The target is a tetratricopeptide repeat protein from Gammaproteobacteria: YRKAAEQGDADAQLNLGAMYAIGRGVKQDDVEAVKWFRKAAEQGHAEAQNGLGMMYKGRLGVKQDYFKAVKWYRKAA

The starting design is an 81-residue minibinder: MSEEERLKFEIIARLKKAREEAKRVRAAHPEFSPELKRIIRFAEFFIDIARRKFEKYSAAQLAEKLDIVEGALERVKREAQ

Folding the sequences together gives this model.
């Protein structure tokens, strides 16, 4: 997933973010998970936008921010 | 039906089973740490993606989502014991 994610494949970026969030195949790291989810969300990937909203609402790798969570949820809708 | 379509239906059936397991595990363990609860939410999130995108995803893409989901649930169940 890493090579495709580095080349900008949004679905690969989503998968890589999930692997960091879970700690599967890599050391668990919420900051890295948010980084990869954000890259996919910035490309308009609706599922990644939902995932990023979930990260902001739950303070998963980022400071909790209601406004950013709502912003990303609205973009996913 | 093609072999790919057959694989996709098998994967989605496993995802549906995994969703029910995630729901049961979450309901049975309200005491789970925030980390374990987060892992379950990610599993449910990826299951929902796979189900919503079933027609658009290849069997390989669905298998990728299933691997993430099953790995997450395996970790949760292992750490719950």
């Amino acid at each position: 997933y890493r090579k495709a994610a580095e080349q900008g494949d949004a679905d690969a970026q989503l998968n890589l973010g999930a692997m960091y969030a879970i700690g599967r195949g890599v050391k668990q790291d919420d900051v890295e998970a948010v980084k990869w989810f954000r890259k996919a969300a910035e490309q308009g990937h609706a599922e990644a936008q939902n995932g990023l909203g979930m990260m902001y609402k739950g303070r998963l790798g980022v400071k909790q921010d209601y406004f950013k969570a709502v912003k990303w949820y609205r973009k996913a809708a | 039906m093609s072999e790919e379509e057959r694989l996709k239906f098998e994967i989605i059936a496993r995802l549906k089973k995994a969703r029910e397991e995630a729901k049961r595990v979450r309901a049975a363990h309200p005491e789970f740490s925030p980390e374990l609860k987060r892992i379950i939410r990610f599993a449910e999130f990826f299951i929902d993606i796979a189900r919503r995108k079933f027609e658009k995803y290849s069997a390989a893409q669905l298998a990728e989502k299933l691997d993430i989901v099953e790995g997450a649930l395996e970790r949760v169940k292992r750490e719950a014991q």

The target site combines a nonpolar patch (L14, A18, M19, A21, I22, F37, G51, M54 and the loop residue L60) with acidic D11, D30 and E47, basic R24 and R59, and polar residues such as Y1, N15 and N50. The starting design has no reliably predicted position on the target. All structures here are computed, and every binding outcome is inferred from them, with nothing measured. Below, target residues are always labelled as such; the rest belong to the binder.

## Variant 1: R38K

If R38K is made, the binder is predicted to bind about as well as the starting design. On helix 2, K38 forms a salt bridge with target D30 and rests against target L60. Lysine suits that acidic partner, but the contacts bring no clear advantage, and the starting design remains the running best.

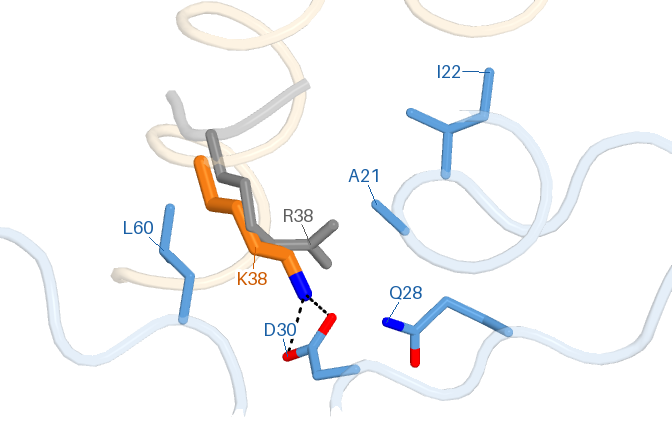
R38K, with the old side chain in gray, the new one in orange, and target A21, I22, Q28, D30 and L60 in blue. These views use one predicted model apiece and draw its polar contacts as dashes; the text follows the consensus of the predictions, so the two can differ.

## Variant 2: E64L

Against the target, the E64L form is modelled on a par with the running best. The replacement removes a negative charge from helix 3, but the binder's placement stays uncertain, leaving no contacts to interpret. It is not kept.

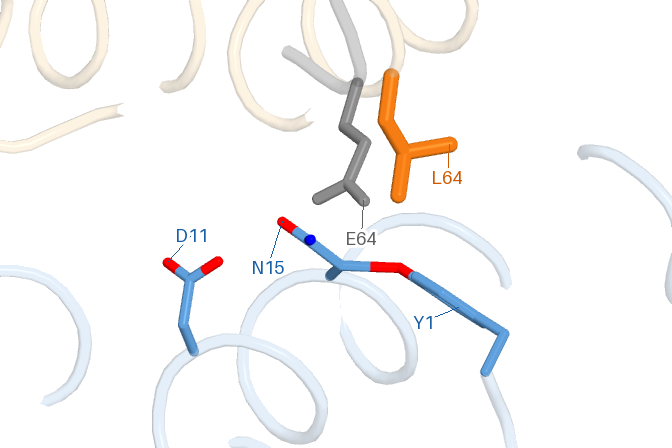
E64L with target Y1, D11 and N15.

## Variant 3: R41M

Predicted binding after R41M is much stronger. The binder now has a defined position, with M41 on helix 2 lying against target M54 and L60. A flexible, nonpolar methionine probably suits these hydrophobic partners better than a charged arginine does. This variant becomes the running best.

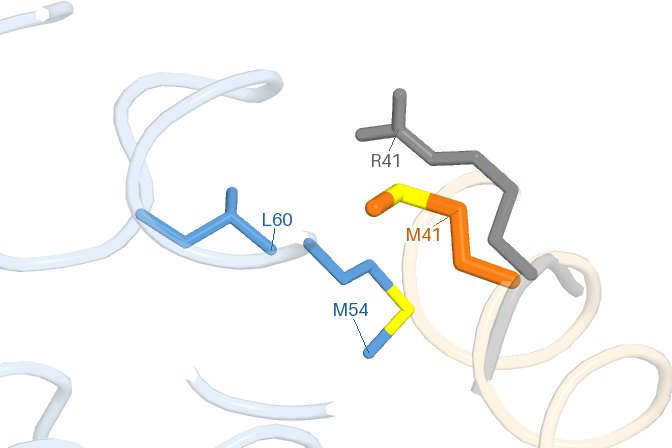
R41M with target M54 and L60.

## Variant 4: D48E

With D48E, the binder is expected to bind about equally well. D48 on helix 2 only grazes target N50, and the longer glutamate finds no lasting partner. The position seems peripheral, and D48 stays.

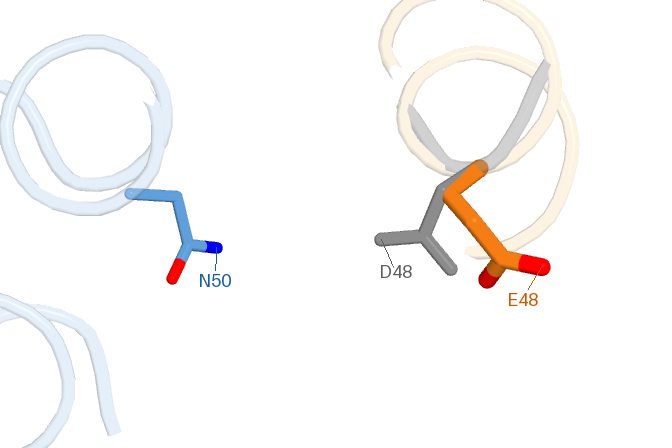
D48E with target N50.

## Variant 5: E64Y

The E64Y form is predicted to perform better than the running best. E64 touches target Y1 and hydrogen-bonds to target N15, but sits near the like charge of target D11. Y64 gives up the hydrogen bond and packs against target Y1, N15 and M19, while F45 gains contact with target F37.

Less repulsion and broader packing may both help. E64L also removed the charge, but in a binder with no settled position, so the two variants cannot separate these effects. E64Y is carried forward.

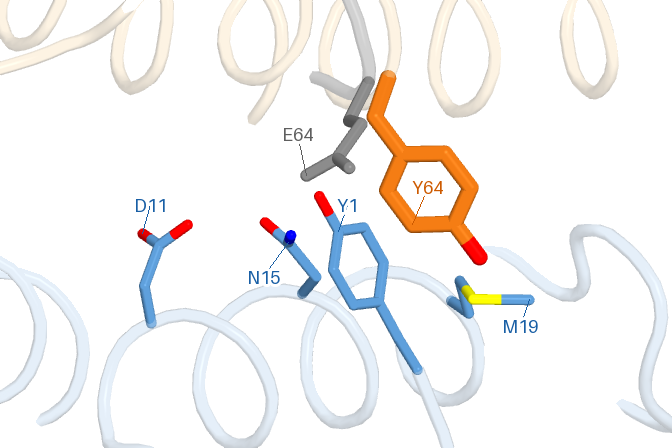
E64Y with target Y1, D11, N15 and M19.

## Variant 6: P34E + R38K + E79A

Computed binding after P34E + R38K + E79A is stronger. Positions 34 (helix 2) and 79 (helix 3) make no consistent target contact before or after. K38 keeps the arginine's salt bridge to target D30 and exchanges a hydrogen bond to the backbone of target A21 for packing against target L60. Elsewhere, I39 now meets target I22, and F46 meets target L14.

No single replacement can take the credit, especially as R38K alone made little difference to the starting design. All three enter the running best.

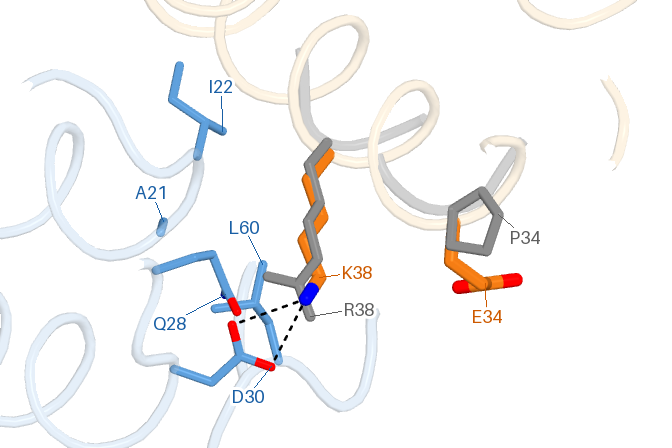
R38K and P34E with target A21, I22, Q28, D30 and L60.

## Variant 7: I49F

If I49F is made, the binder is predicted to bind worse. Both side chains reach target E47 from helix 2, but that glutamate loses its salt bridge with K56 and its hydrogen bond and packing with Y57. The larger ring may push these partners away. I49 stays.

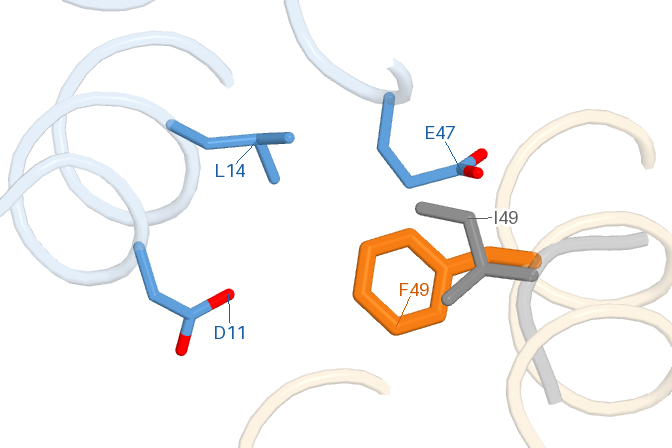
I49F with target D11, L14 and E47.

## Variant 8: F45W

Against the target, the modelled F45W form performs far worse than the running best. Tryptophan on helix 2 touches the same target residues as phenylalanine (L14, F37, G51 and M54), yet neighbouring F46 loses target L14 and A18. The bulkier ring plausibly props the helix away from the patch. F45 is retained.

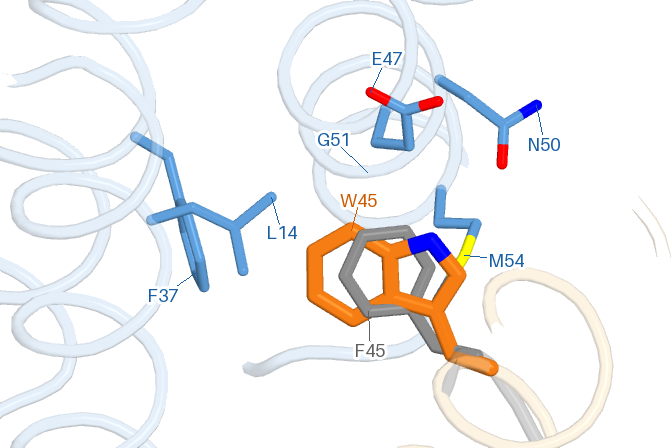
F45W with target L14, F37, G51 and M54.

## Variant 9: F42W + Y57K + V69L

Predicted binding after F42W + Y57K + V69L is much weaker, and the binder can no longer be placed reliably. Beforehand, F42 on helix 2 nestles among target A18, A21, I22, F37 and M54. The loop residue Y57 touches and hydrogen-bonds to target E47, and V69 on helix 3 just brushes target I22. Crowding at 42 or loss of the tyrosine's contacts could be responsible, but the effects cannot be separated. None is kept.

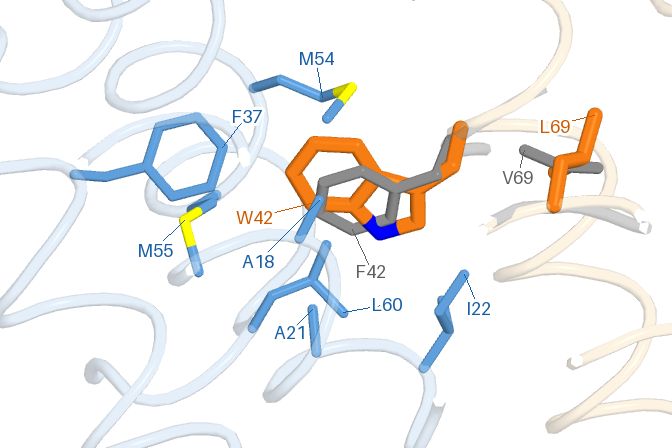
F42W and V69L with target A18, A21, I22, F37 and M54.

## Variant 10: F42A

With F42A, the binder is expected to bind far worse. Of the ring's partners, alanine reaches only target I22. The losses spread: K38 leaves target L60, F46 leaves target L14, and F45 loses target F37 while picking up target E47. This suggests that F42 both fills the hydrophobic patch and seats its neighbours. It stays.

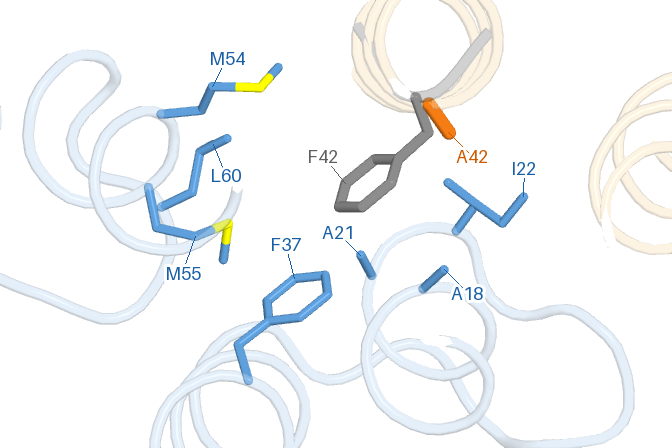
F42A with target A18, A21, I22, F37 and M54.

## Variant 11: I68Y

The I68Y form is predicted to perform far worse than the running best. I68 on helix 3 fits against target N15, A18, M19, I22 and R24, whereas tyrosine leaves the binder without a dependable position. A long ring with a polar tip is probably too much for this space. I68 is retained.

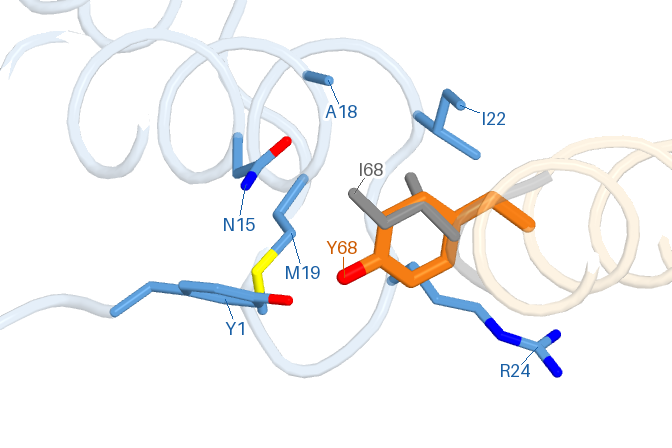
I68Y with target N15, A18, M19, I22 and R24.

## Variant 12: K37R

Modelled binding after K37R is stronger. K37 on helix 2 has no stable partner, while R37 hydrogen-bonds to the backbone of target G58. Arginine's longer reach and extra donors may allow a bond that outweighs the nearby positive charge of target R59. K37R joins the running best.

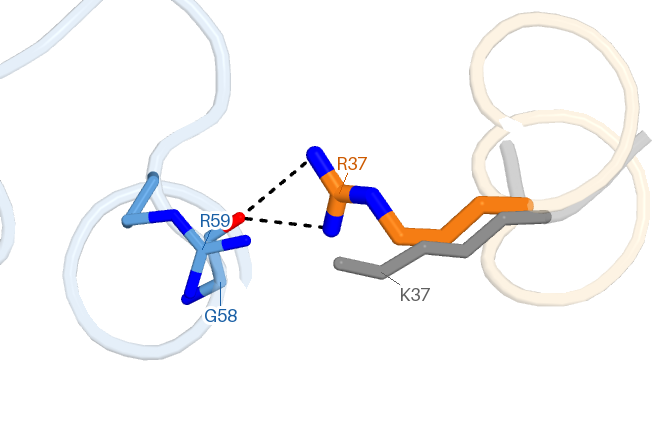
K37R with target G58 and R59.

## Variant 13: F45T

If F45T is made, the binder is predicted to bind far worse. Threonine gives up target L14, F37, G51 and M54 and touches target E47 instead. R37 also loses target G58, M41 loses target L60, and F42 loses target M54. New contacts, from K38 to target A21 and I22 and from R52 to target E47, do not compensate.

Together with F45W, this suggests a space well matched to phenylalanine, which threonine underfills and tryptophan overfills. F45 stays.

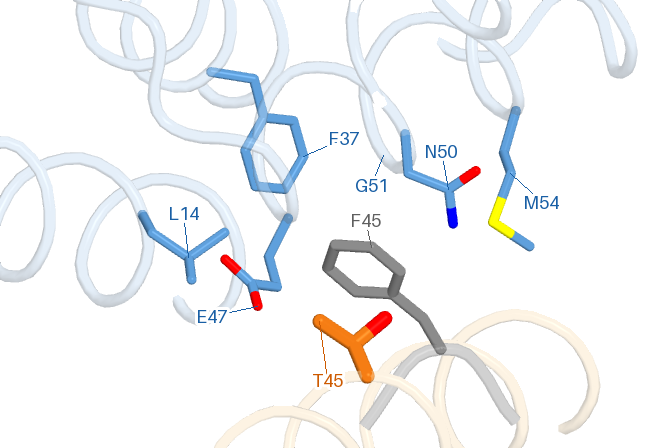
F45T with target L14, F37, E47, G51 and M54.

## Variant 14: I39L + K65R + G71F

Against the target, the I39L + K65R + G71F form is computed to be on a par with the running best. On helix 2, L39 touches target I22 more lightly than isoleucine does. On helix 3, R65 preserves the salt bridge to target D11 and the hydrogen bond to target N15, and F71 leans on target R24, which glycine hardly reaches.

K38 gains contacts with target A21 and M41 with target G58, but F42 loses target I22 and F46 loses target L14 and A18. Gains and losses may cancel, and the running best is unchanged.

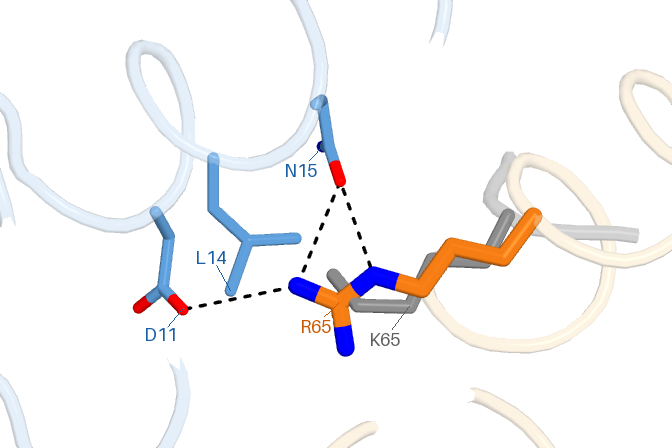
K65R with target D11, L14 and N15.

## Variant 15: A72I

Predicted binding after A72I is weaker. Either residue touches target I22 from helix 3, but with isoleucine, F46 loses target L14, I68 loses target A18, and R75 loses its hydrogen bond to the backbone of target G23. The branched side chain probably acts as a wedge where alanine allows a close approach. A72 is kept.

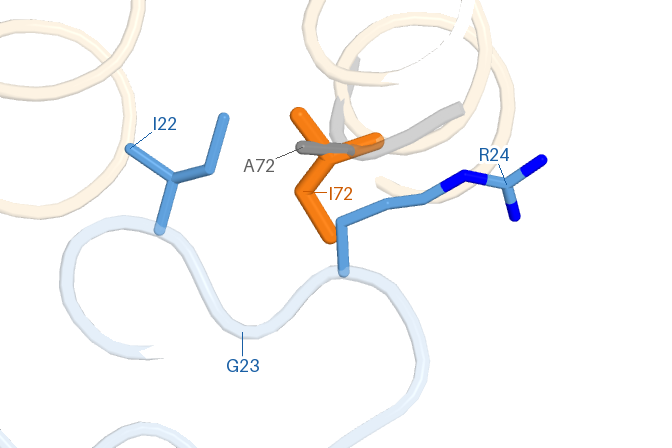
A72I with target I22, G23 and R24.

## Variant 16: F42L + F46I + Y57N

With F42L + F46I + Y57N, the binder is expected to bind far worse, and its placement becomes uncertain. The variant removes the rings of F42 and F46 from the nonpolar patch, along with a tyrosine that by now hydrogen-bonds to target D11 and E47. Leucine and isoleucine are hydrophobic but may cover the patch poorly, and asparagine may be too short, though no one cause is isolated. All three are discarded.

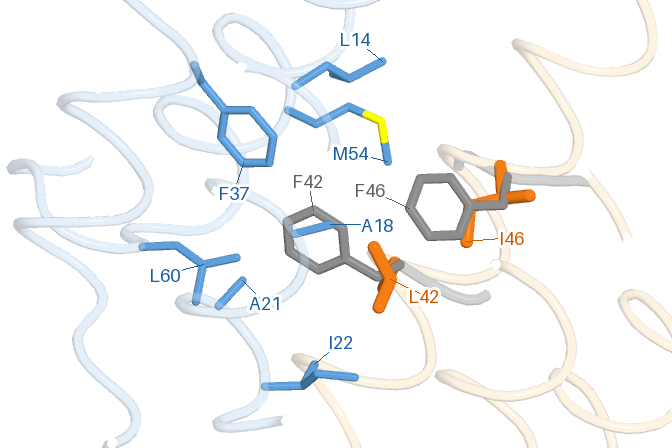
F42L and F46I with target L14, A18, A21, I22, F37 and M54.

## Variant 17: I39S + Q61F + I68T

The I39S + Q61F + I68T form is predicted to perform far worse than the running best, with no trustworthy bound arrangement. Both isoleucines originally cover target I22, with I68 also reaching the surrounding residues, while Q61 on helix 3 only skims target D11. Trading hydrophobic packing for small polar side chains is a likely cause, although Q61F may contribute. None is carried forward.

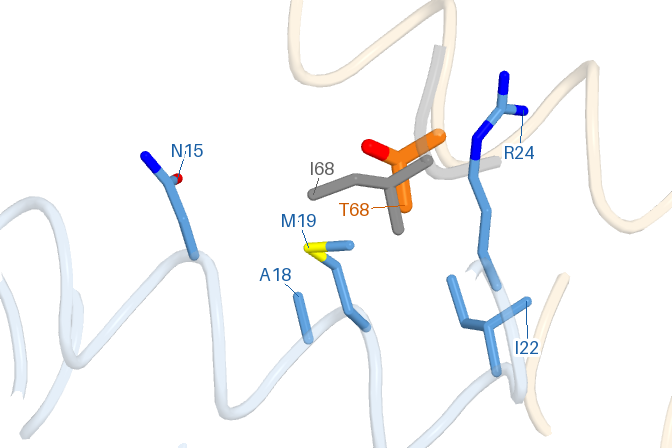
I68T with target N15, A18, M19, I22 and R24.

## Variant 18: K38L

Computed binding after K38L is weaker. Leucine keeps the contact with target L60 but cannot form the salt bridge to target D30. Both lysine and arginine make that bridge, so positive charge appears to be the useful feature here. K38 stays.

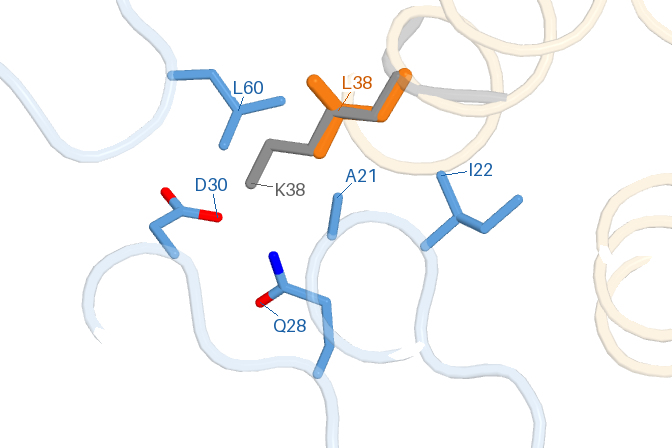
K38L with target A21, I22, Q28, D30 and L60.

## The overall best

The best design is variant 12, which carries P34E + K37R + R38K + R41M + E64Y + E79A. It has a confidently modelled interface and is predicted to bind far better than the start.

Its sequence is: MSEEERLKFEIIARLKKAREEAKRVRAAHPEFSEELRKIIMFAEFFIDIARRKFEKYSAAQLAYKLDIVEGALERVKRAAQ

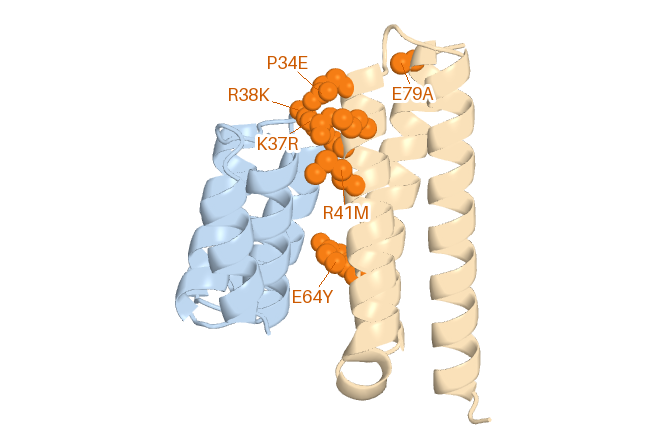
The final complex, with the target in pale blue, the binder in pale orange, and side chains that differ from the start as orange spheres.

## What this target wants

The predictions favor a closely fitted hydrophobic face on helices 2 and 3. That means methionine at 41 against target M54 and L60, phenylalanines at 42 and 45 around target F37, and isoleucine at 68 against target A18, M19 and I22. I39, F46 and a small residue at 72 complete the face, and tyrosine suits position 64 beside target Y1 and N15.

Around this core, they favor complementary polar groups: a positive charge at 38 for target D30, and arginine at 37 for the backbone of target G58. The final model also pairs K53, K56 and Y57 with target E47, Y57 and K65 with target D11, D67 with target R24, and R75 with the backbone of target G23, although no variant changes these positions individually.

The predictions argue against arginine at 41, an acid at 64, losing the charge at 38, and shrinking the rings at 42 or 45. They also disfavor extra bulk at 45, 49, 68 and 72, where a larger side chain can cost its neighbours their contacts or unsettle the whole interface.